# A nanobody against a nuclear transport factor 2 family protein

The starting design is a 125-residue nanobody, modelled with its CDR3 loop lying along the strands of the target, a nuclear transport factor 2 family protein from Betaproteobacteria. CDR1 and CDR2 touch neighbouring parts of the surface.

Target: MHQHDEVLAAIDAYCRGVYHGDIGLLRSVFDPRAQLFAEVRGQAYFRPLDDYLAVVAGRASPASLGQAFAMKPLHIEITGEIAFAKVHCPMFDFHYIDYLSFVRQEGQWKIVNKTFTDVPVAQDRPAPLT

Starting nanobody: QVQLVESGGGSVQAGGSLRLSCVASGDTFSIAVMGWFRQAPGKEREGVAALIRSVSATYYADSVKGRFTVSLDNAKNTVYLQMNSLKPEDTALYYCAAVRIVEVLVLDAKEYNYWGQGTQVTVSA

A model of the two together, with the target as the first chain:
């Protein structure tokens, strides 16, 4: 399906942007108004996009530390011009689960929200999730 | 909870060395980042050095690069700050800090949730 391939390409750009710490790539797939919310092991987290990009820019990327690229979508739903993706994002020995919300804008899928947490290593995240 | 206890502070002449230790206890396996901060009288608390535990990635403020080294001994749940070539400007109360989220600015004190009581370092001319 053409839309499914477009959303997959946007998810891949997001994953590679995080993996390489590529700020330009991340900006290209995020709506500038995007917000990031999380609850990680009892700690609340909120950043507007520009603050999140400053975090990414201020650290060594997973690629620069020699970590394998293992980020992948687990679930995708598309309804008209909106989409949702659940992504397994292993990074720095943490197993992040990212919920990404998308809106299609001028032929491009843009992330408008990232909500995330990490999960223990013992939790199974196979290709059919849950 | 996580408790952090610093030690190793003291007085030293300029050019000298000190090694600070920070022993972590409690729920230490959940800690993602550990950092060293310092505060001189009348100044804001500033980041000195930090380490991402899982990958041993280290970060340093420009003012201490090449002189300070942060390291971790996982067996002792202890992070160290080796401070060489000390200057009077390094005089401060030094704090150990920890946070459970890796998606943070590692030299920014606002990111950290667990703090030690601090250990004084005084460097005389």
């Amino acid at each position: 399906m053409h839309q499914h391939d477009e959303v997959l390409a946007a998810i891949d750009a997001y994953c590679r942007g995080v993996y390489h710490g590529d700020i330009g790539l991340l900006r290209s797939v995020f709506d500038p108004r995007a917000q990031l919310f999380a609850e990680v092991r009892g700690q609340a987290y909120f950043r507007p996009l520009d603050d999140y990009l400053a975090v990414v820019a201020g650290r060594a990327s997973p690629a620069s530390l020699g970590q394998a690229f293992a980020m992948k979508p687990l679930h995708i739903e598309i309804t008209g011009e909106i989409a949702f993706a659940k992504v397994h994002c292993p990074m720095f020995d943490f197993h992040y689960i990212d919920y990404l919300s998308f809106v299609r804008q001028e032929g491009q899928w843009k992330i408008v929200n990232k909500t995330f947490t990490d999960v223990p290593v013992a939790q199974d995240r196979p290709a059919p999730l849950t | 909870q996580v408790q952090l206890v610093e030690s190793g502070g003291g007085s030293v002449q300029a050019g000298g060395s000190l090694r600070l230790s920070c022993v972590a206890s409690g729920d230490t396996f959940s800690i993602a980042v550990m950092g060293w901060f310092r505060q001189a009288p009348g100044k804001e608390r500033e980041g000195v050095a930090a380490l991402i535990r899982s990958v041993s990635a280290t970060y340093y403020a420009d003012s201490v690069k090449g002189r300070f080294t942060v390291s971790l001994d996982n067996a002792k749940n202890t992070v160290y700050l080796q401070m060489n070539s000390l200057k009077p400007e390094d005089t401060a109360l030094y704090y150990c800090a920890a946070v459970r989220i890796v998606e943070v600015l590692v030299l920014d004190a606002k990111e950290y949730n667990y703090w030690g009581q601090g250990t004084q370092v005084t460097v005389s001319a």

Every structure and outcome here comes from computer prediction, with nothing measured in a lab. Numbering runs sequentially along each chain and follows no antibody scheme. Each mutant is built from, and compared with, the best design so far, called the template. All substitutions are in the binder.

## The flanks of CDR3, with CDR1

Is Glu111Asp a gain, a loss or a wash? It is predicted to be a wash, so the template stays. This CDR3 glutamate forms a salt bridge with target Arg47, and the shorter aspartate still reaches it.

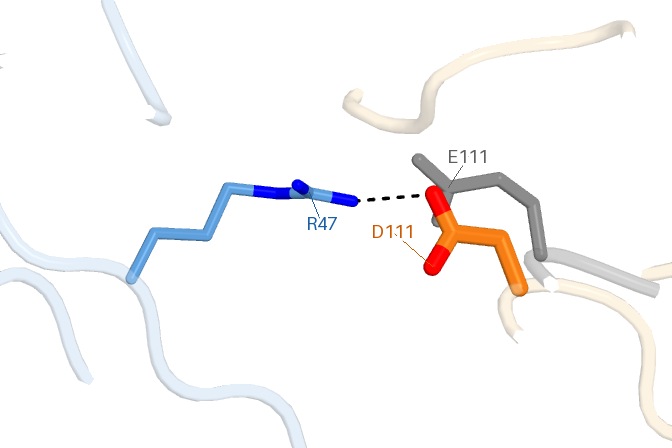
Glu111Asp beside target Arg47, with the old side chain gray, the new one orange and the target's residues blue. The close-ups each come from a single predicted structure, whose polar contacts are dashed; the text goes by what most predictions agree on, which may be fewer bonds.

Would you expect Ala32Arg/Arg100Lys/Val104Y to help the binder engage the target? No, it should greatly hinder engagement, and the mutant cannot be placed reliably. In the template, Ala32 in CDR1 rests against target Phe94, Arg100 holds target Arg41 and Gln43, and Val104 grazes target Arg47 and Val55. The bulkier groups at 32 and 104 may crowd the interface, but no single substitution can be blamed.

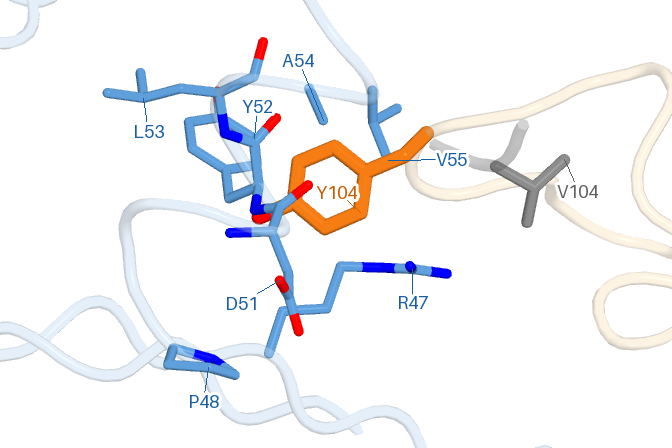
Val104Tyr laid onto the template's pose, near target Arg47, Tyr52 and Val55.

Does Arg100Lys alone leave binding better or worse? Neither: predicted binding is about equal, and the template stays. Lysine gives up arginine's contact with target Arg41, including the hydrogen bond to its backbone, but keeps a main-chain hydrogen bond to target Gln43. This suggests that the previous mutant's loss involves position 32 or 104.

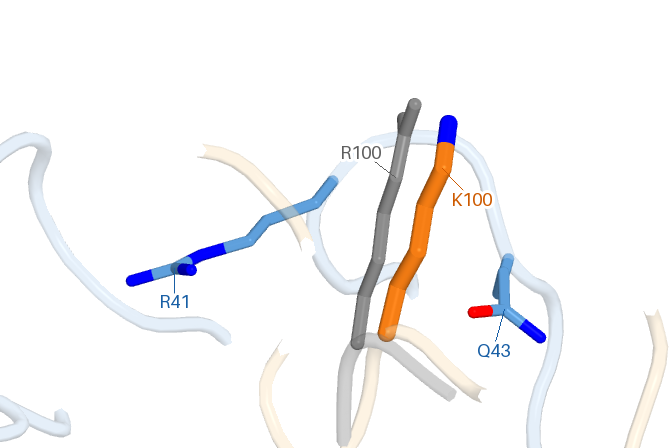
Arg100Lys with target Arg41 and Gln43.

## CDR2 and the centre of CDR3

Does Ser54Glu/Tyr59Trp/Ile101Gln make the association less stable? Yes, it is predicted to be less stable, with no dependable pose. In the template's CDR2, Ser54 hydrogen-bonds to the backbone of target Phe92 and touches Asp93, while Tyr59 lies against target Arg59 and bonds to the Ala60 backbone. Ile101 in CDR3 covers target Val40, Gln43 and Tyr45. An acid beside Asp93, a missing hydroxyl or a lost hydrophobic contact could each contribute.

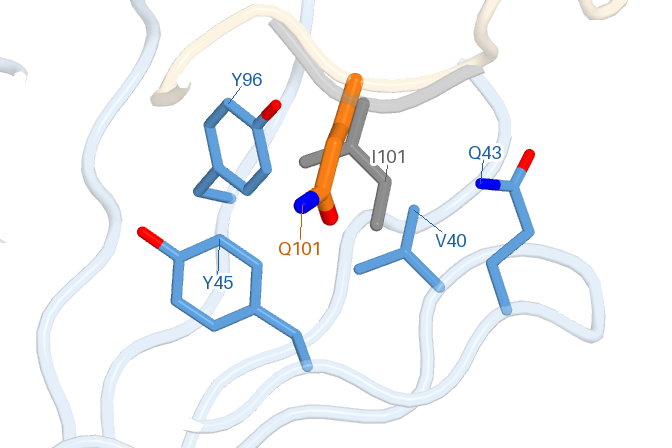
Ile101Gln laid onto the template's pose, near target Val40, Gln43 and Tyr45.

Is binding diminished in the Glu103Tyr mutant? Yes, predicted binding is greatly diminished, and the pose becomes uncertain. Glu103 lies against target Tyr45 and Met91, bonds to Tyr45 through its main chain and forms a salt bridge with target Arg59. Tyrosine is bulkier and uncharged, so losing the ion pair is a likely cause.

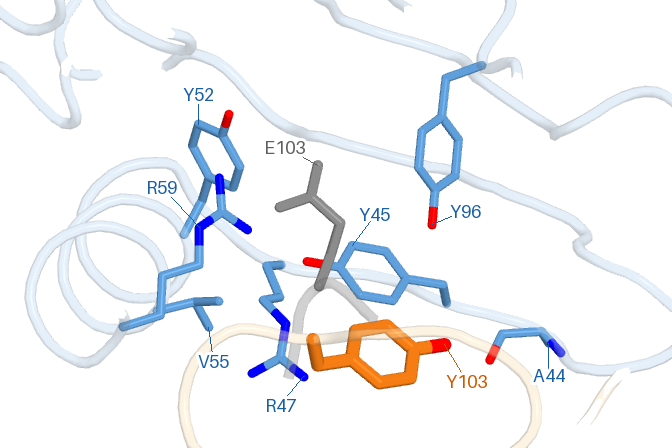
Glu103Tyr laid onto the template's pose, among target Tyr45, Arg59 and Tyr96.

What should Ile101Tyr do to complex formation? Complex formation is predicted to be disfavoured, and no clear arrangement emerges. Isoleucine fits against Val40, Gln43 and Tyr45 on the target's strands. A long, flat ring probably suits that spot less well than a compact aliphatic group.

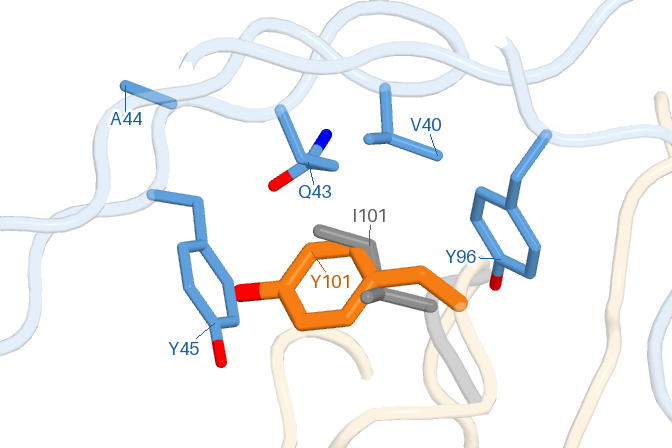
Ile101Tyr near target Val40, Gln43 and Tyr45.

Does Val55Thr count as a gain, a loss or a wash? It is a predicted loss, leaving the binder's placement unsettled. The binder's Val55, in CDR2, nestles against target Leu65 and Phe92. Threonine has nearly the same shape but trades a methyl for a hydroxyl, which suggests that this patch needs a nonpolar partner.

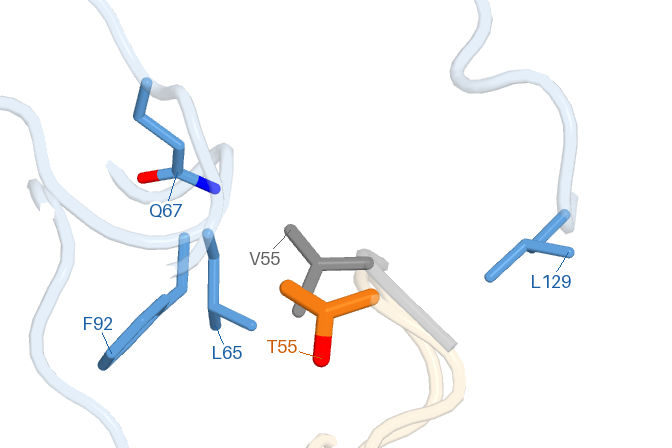
Binder Val55Thr near target Leu65 and Phe92.

Should Ile101Pro help the binder engage the target? No, it should hinder engagement severely, and the model finds no trustworthy pose. Proline lacks isoleucine's reach toward target Val40 and Tyr45. It also constrains the main chain between positions 100 and 103, whose backbone hydrogen bonds to the target may suffer.

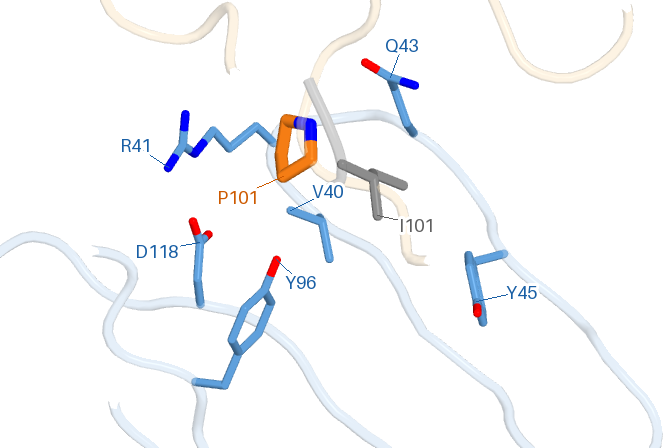
Ile101Pro laid onto the template's pose, near target Val40, Gln43 and Tyr45.

## Around the target's Arg41 and its aromatic patch

Is binding better or worse with Arg100His? Neither, as computed binding is about level, and the template stays. Histidine still touches target Arg41 and keeps the main-chain bond to Gln43, but loses the hydrogen bond to Arg41. Binder Ser30 also loses its bond to Arg41, and Glu103 its packing against target Tyr45. Arginine appears dispensable here.

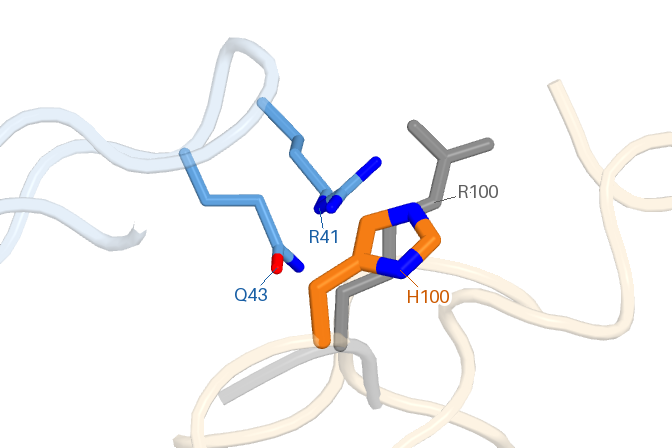
Arg100His with target Arg41 and Gln43.

Does Val102Lys destabilize the association? Yes, the association is expected to be less stable, and its geometry is unclear. Val102 in CDR3 sits against the rings of target Phe92, Phe94 and Tyr96. Lysine brings a long, charged side chain to this hydrophobic surface, probably at a cost in lost hydration.

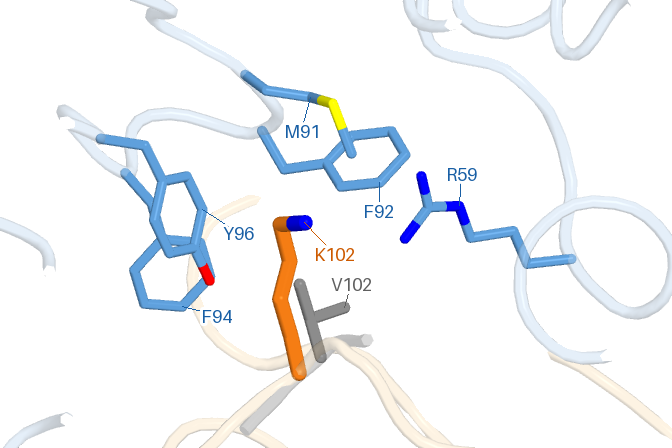
Val102Lys near target Phe92, Phe94 and Tyr96.

Does Ser30Thr/Ser54Ile/Leu105Asn diminish binding? Yes, predicted binding falls sharply, with no reliable placement. In the template, Ser30 in CDR1 bonds through its main chain to target Arg41, Ser54 bonds to the target's Phe92 backbone, and Leu105 in CDR3 leans on the target's helical Val55. Isoleucine removes a hydroxyl and asparagine makes a nonpolar contact polar, but the effects cannot be separated.

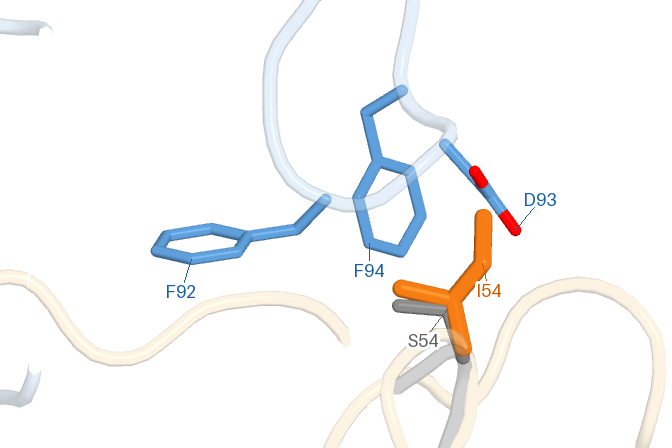
Ser54Ile laid onto the template's pose, beside target Phe92, Asp93 and Phe94.

How should Val102Pro affect complex formation? Complex formation is predicted to be favoured, and this mutant becomes the template. Proline keeps valine's contact with target Phe92 and Phe94, while Tyr96 now meets binder Glu103 instead. Ile101 gains target Phe116 and loses Gln43, Glu103 leaves target Met91, and Ser54 loses its hydrogen bond. A small nonpolar ring suits aromatic neighbours, and it may also hold the loop in a useful shape.

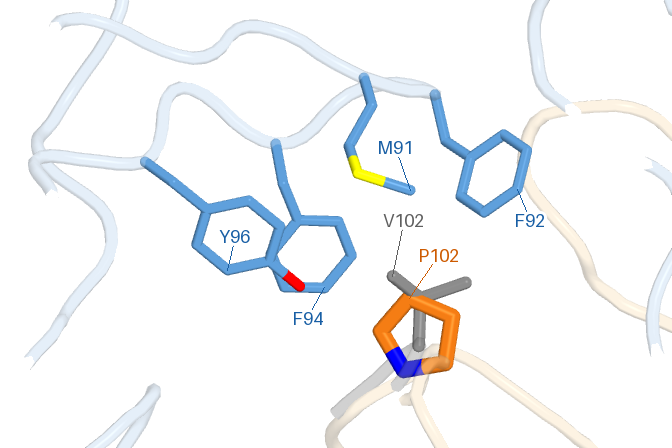
Val102Pro with target Phe92, Phe94 and Tyr96.

Gain, loss or wash for Tyr59Phe/Arg100Glu/Glu103Arg? The prediction is a large loss, with the pose unresolved. Phenylalanine lacks the hydroxyl that can bond to the target's Ala60 backbone, and the charge beside target Arg41 is reversed. Glu103, which pairs with target Arg59 and now hydrogen-bonds to Tyr96, turns positive. Repulsion from Arg59 is plausible, though this mutant does not isolate it.

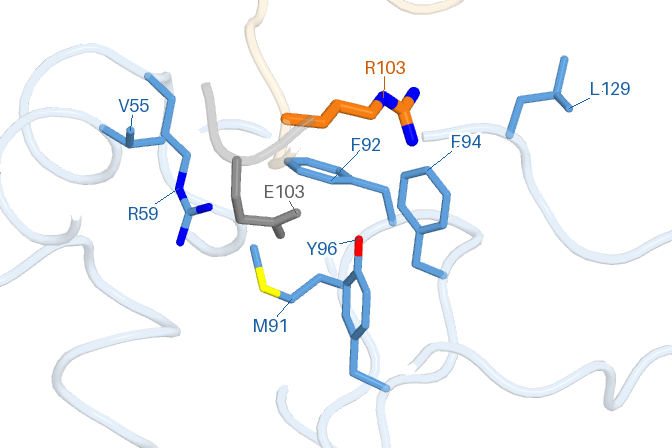
Glu103Arg near target Arg59, Met91 and Tyr96.

## Along CDR3 and out to CDR1 and CDR2

Would you expect Arg100Tyr/Val104Ile/Glu111Asp to help engagement? Yes, it should help, and all three substitutions enter the template. Tyr100 lies against target Arg41 and Gln43, keeping the main-chain bond to Gln43 but losing arginine's bond to Arg41. Ile104, like valine, only brushes target Arg47 and Val55, and Asp111 retains the Arg47 salt bridge. Glu103 gains target Phe116, while binder Ala57 slips off target Leu65. An aromatic ring may suit Arg41 better than another positive charge, but the credit belongs to the combination.

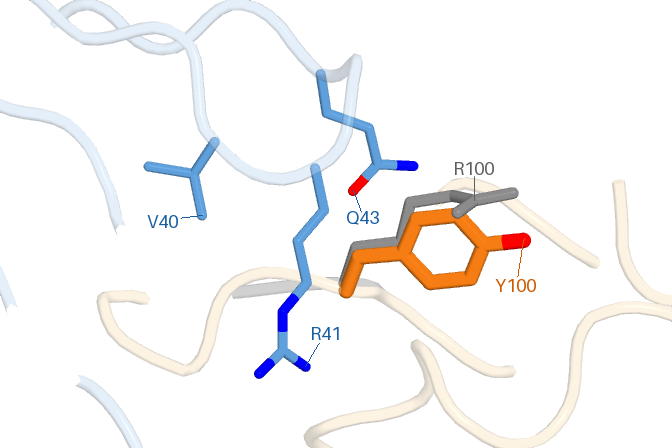
Arg100Tyr with target Val40, Arg41 and Gln43.

Does Glu103Val leave binding better or worse than the template's? Predicted binding is far worse. Valine keeps the main-chain bond and packing with target Tyr45 and picks up Tyr52, while binder Pro102 gains target Tyr96. However, position 103 loses the Arg59 salt bridge, the Tyr96 hydrogen bond and its packing against Tyr96 and Phe116. Together with the tyrosine result, this points to a need for the carboxylate.

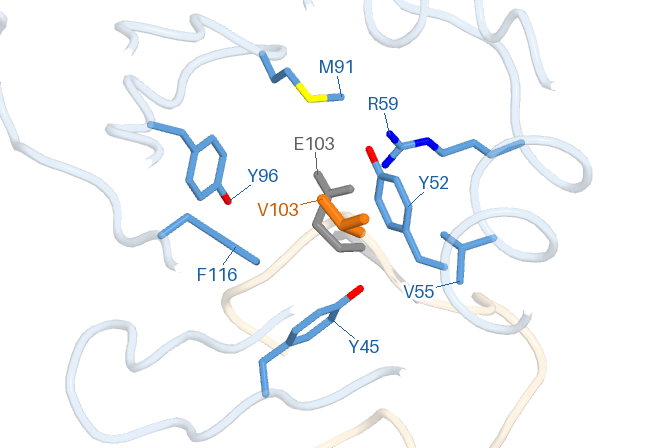
Glu103Val among target Tyr45, Tyr52, Arg59 and Tyr96.

Is the association less stable with Ile31Gly/Tyr100Trp/Asn113Lys? Yes, it is computed to be much less stable. Position 31 in CDR1 swaps a glancing contact with target Arg41 for one with Phe94. Trp100 keeps its Arg41 contact and main-chain bond but stops packing against target Gln43. Lys113 in CDR3 trades asparagine's hold on Gln43 for a bond to the target's Gly42 backbone, and Ser30 loses its bond to Arg41. A looser grip around Gln43 or a more flexible CDR1 could contribute.

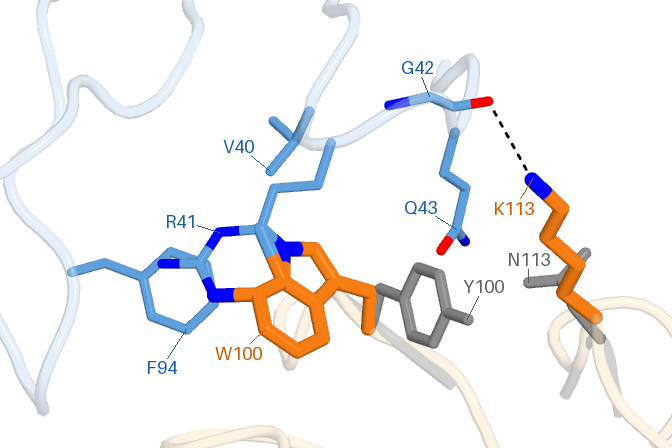
Tyr100Trp and Asn113Lys near target Arg41, Gly42 and Gln43.

Is binding diminished by Ile31Ser? Yes, the model predicts weaker binding. Isoleucine only skims target Arg41, and serine makes no consistent contact, so the contacts explain little. Isoleucine may help support the shape of CDR1.

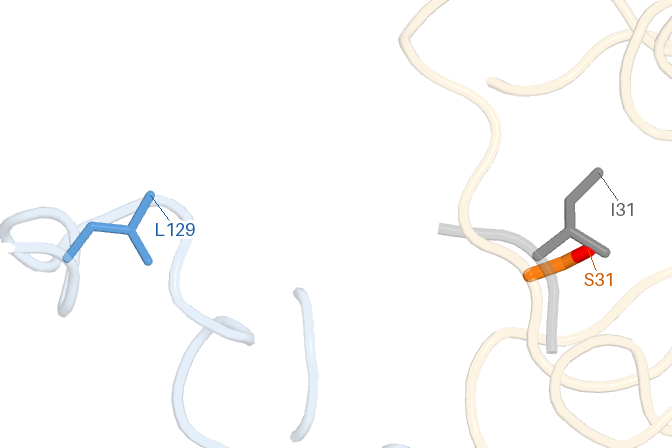
Ile31Ser with target Leu129.

What is the outlook for complex formation with Ala57Val? Complex formation is predicted to be favoured, and the mutant becomes the template. Alanine in CDR2 no longer touches the target consistently, whereas valine reaches target Leu65. Filling this hydrophobic gap apparently outweighs the loss of contact between binder Pro102 and target Phe92.

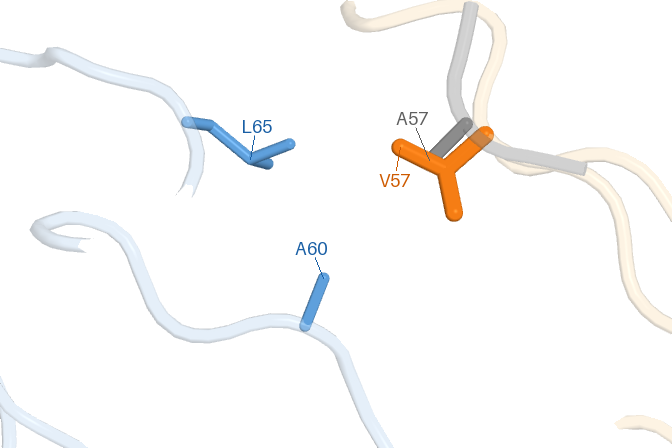
Ala57Val near target Ala60 and Leu65.

## The interface as a whole

The best design carries Ala57Val/Arg100Tyr/Val102Pro/Val104Ile/Glu111Asp. It is predicted to bind far better than the starting nanobody, and its interface is modelled with confidence.

Final nanobody: QVQLVESGGGSVQAGGSLRLSCVASGDTFSIAVMGWFRQAPGKEREGVAALIRSVSVTYYADSVKGRFTVSLDNAKNTVYLQMNSLKPEDTALYYCAAVYIPEILVLDAKDYNYWGQGTQVTVSA

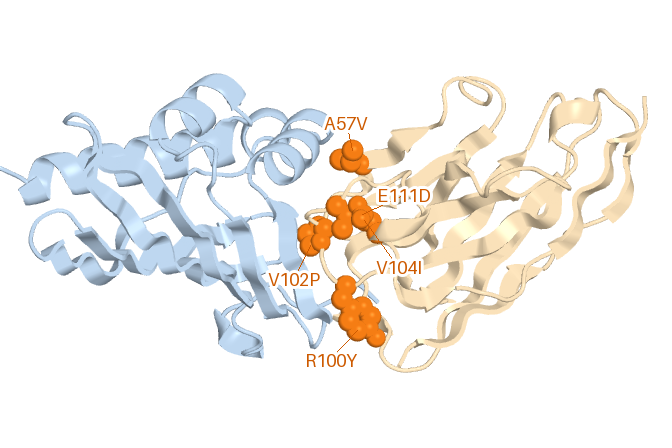
The whole final complex, with the target pale blue, the binder pale orange and the side chains that differ from the start as orange spheres.

The predictions favor a CDR3 core with isoleucine at 101 against target Val40 and Tyr45, proline at 102 against target Phe94, and glutamate at 103 to meet target Arg59 and Tyr96. In CDR2, they favor valines at 55 and 57 to cover target Leu65.

Position 100 is more forgiving. Arginine, lysine and histidine fare alike, tyrosine belongs to an improved combination, and all keep the main-chain bond to target Gln43. Either acid at 111 serves target Arg47. Ile31 is worth keeping despite its slight contact, while Ser30, Ala32, Ser54, Tyr59, Leu105 and Asn113 make contacts whose individual worth is untested.

The predictions disfavor tyrosine or proline at 101, lysine at 102, polar replacements at 31 and 55, and above all the loss of the acid at 103.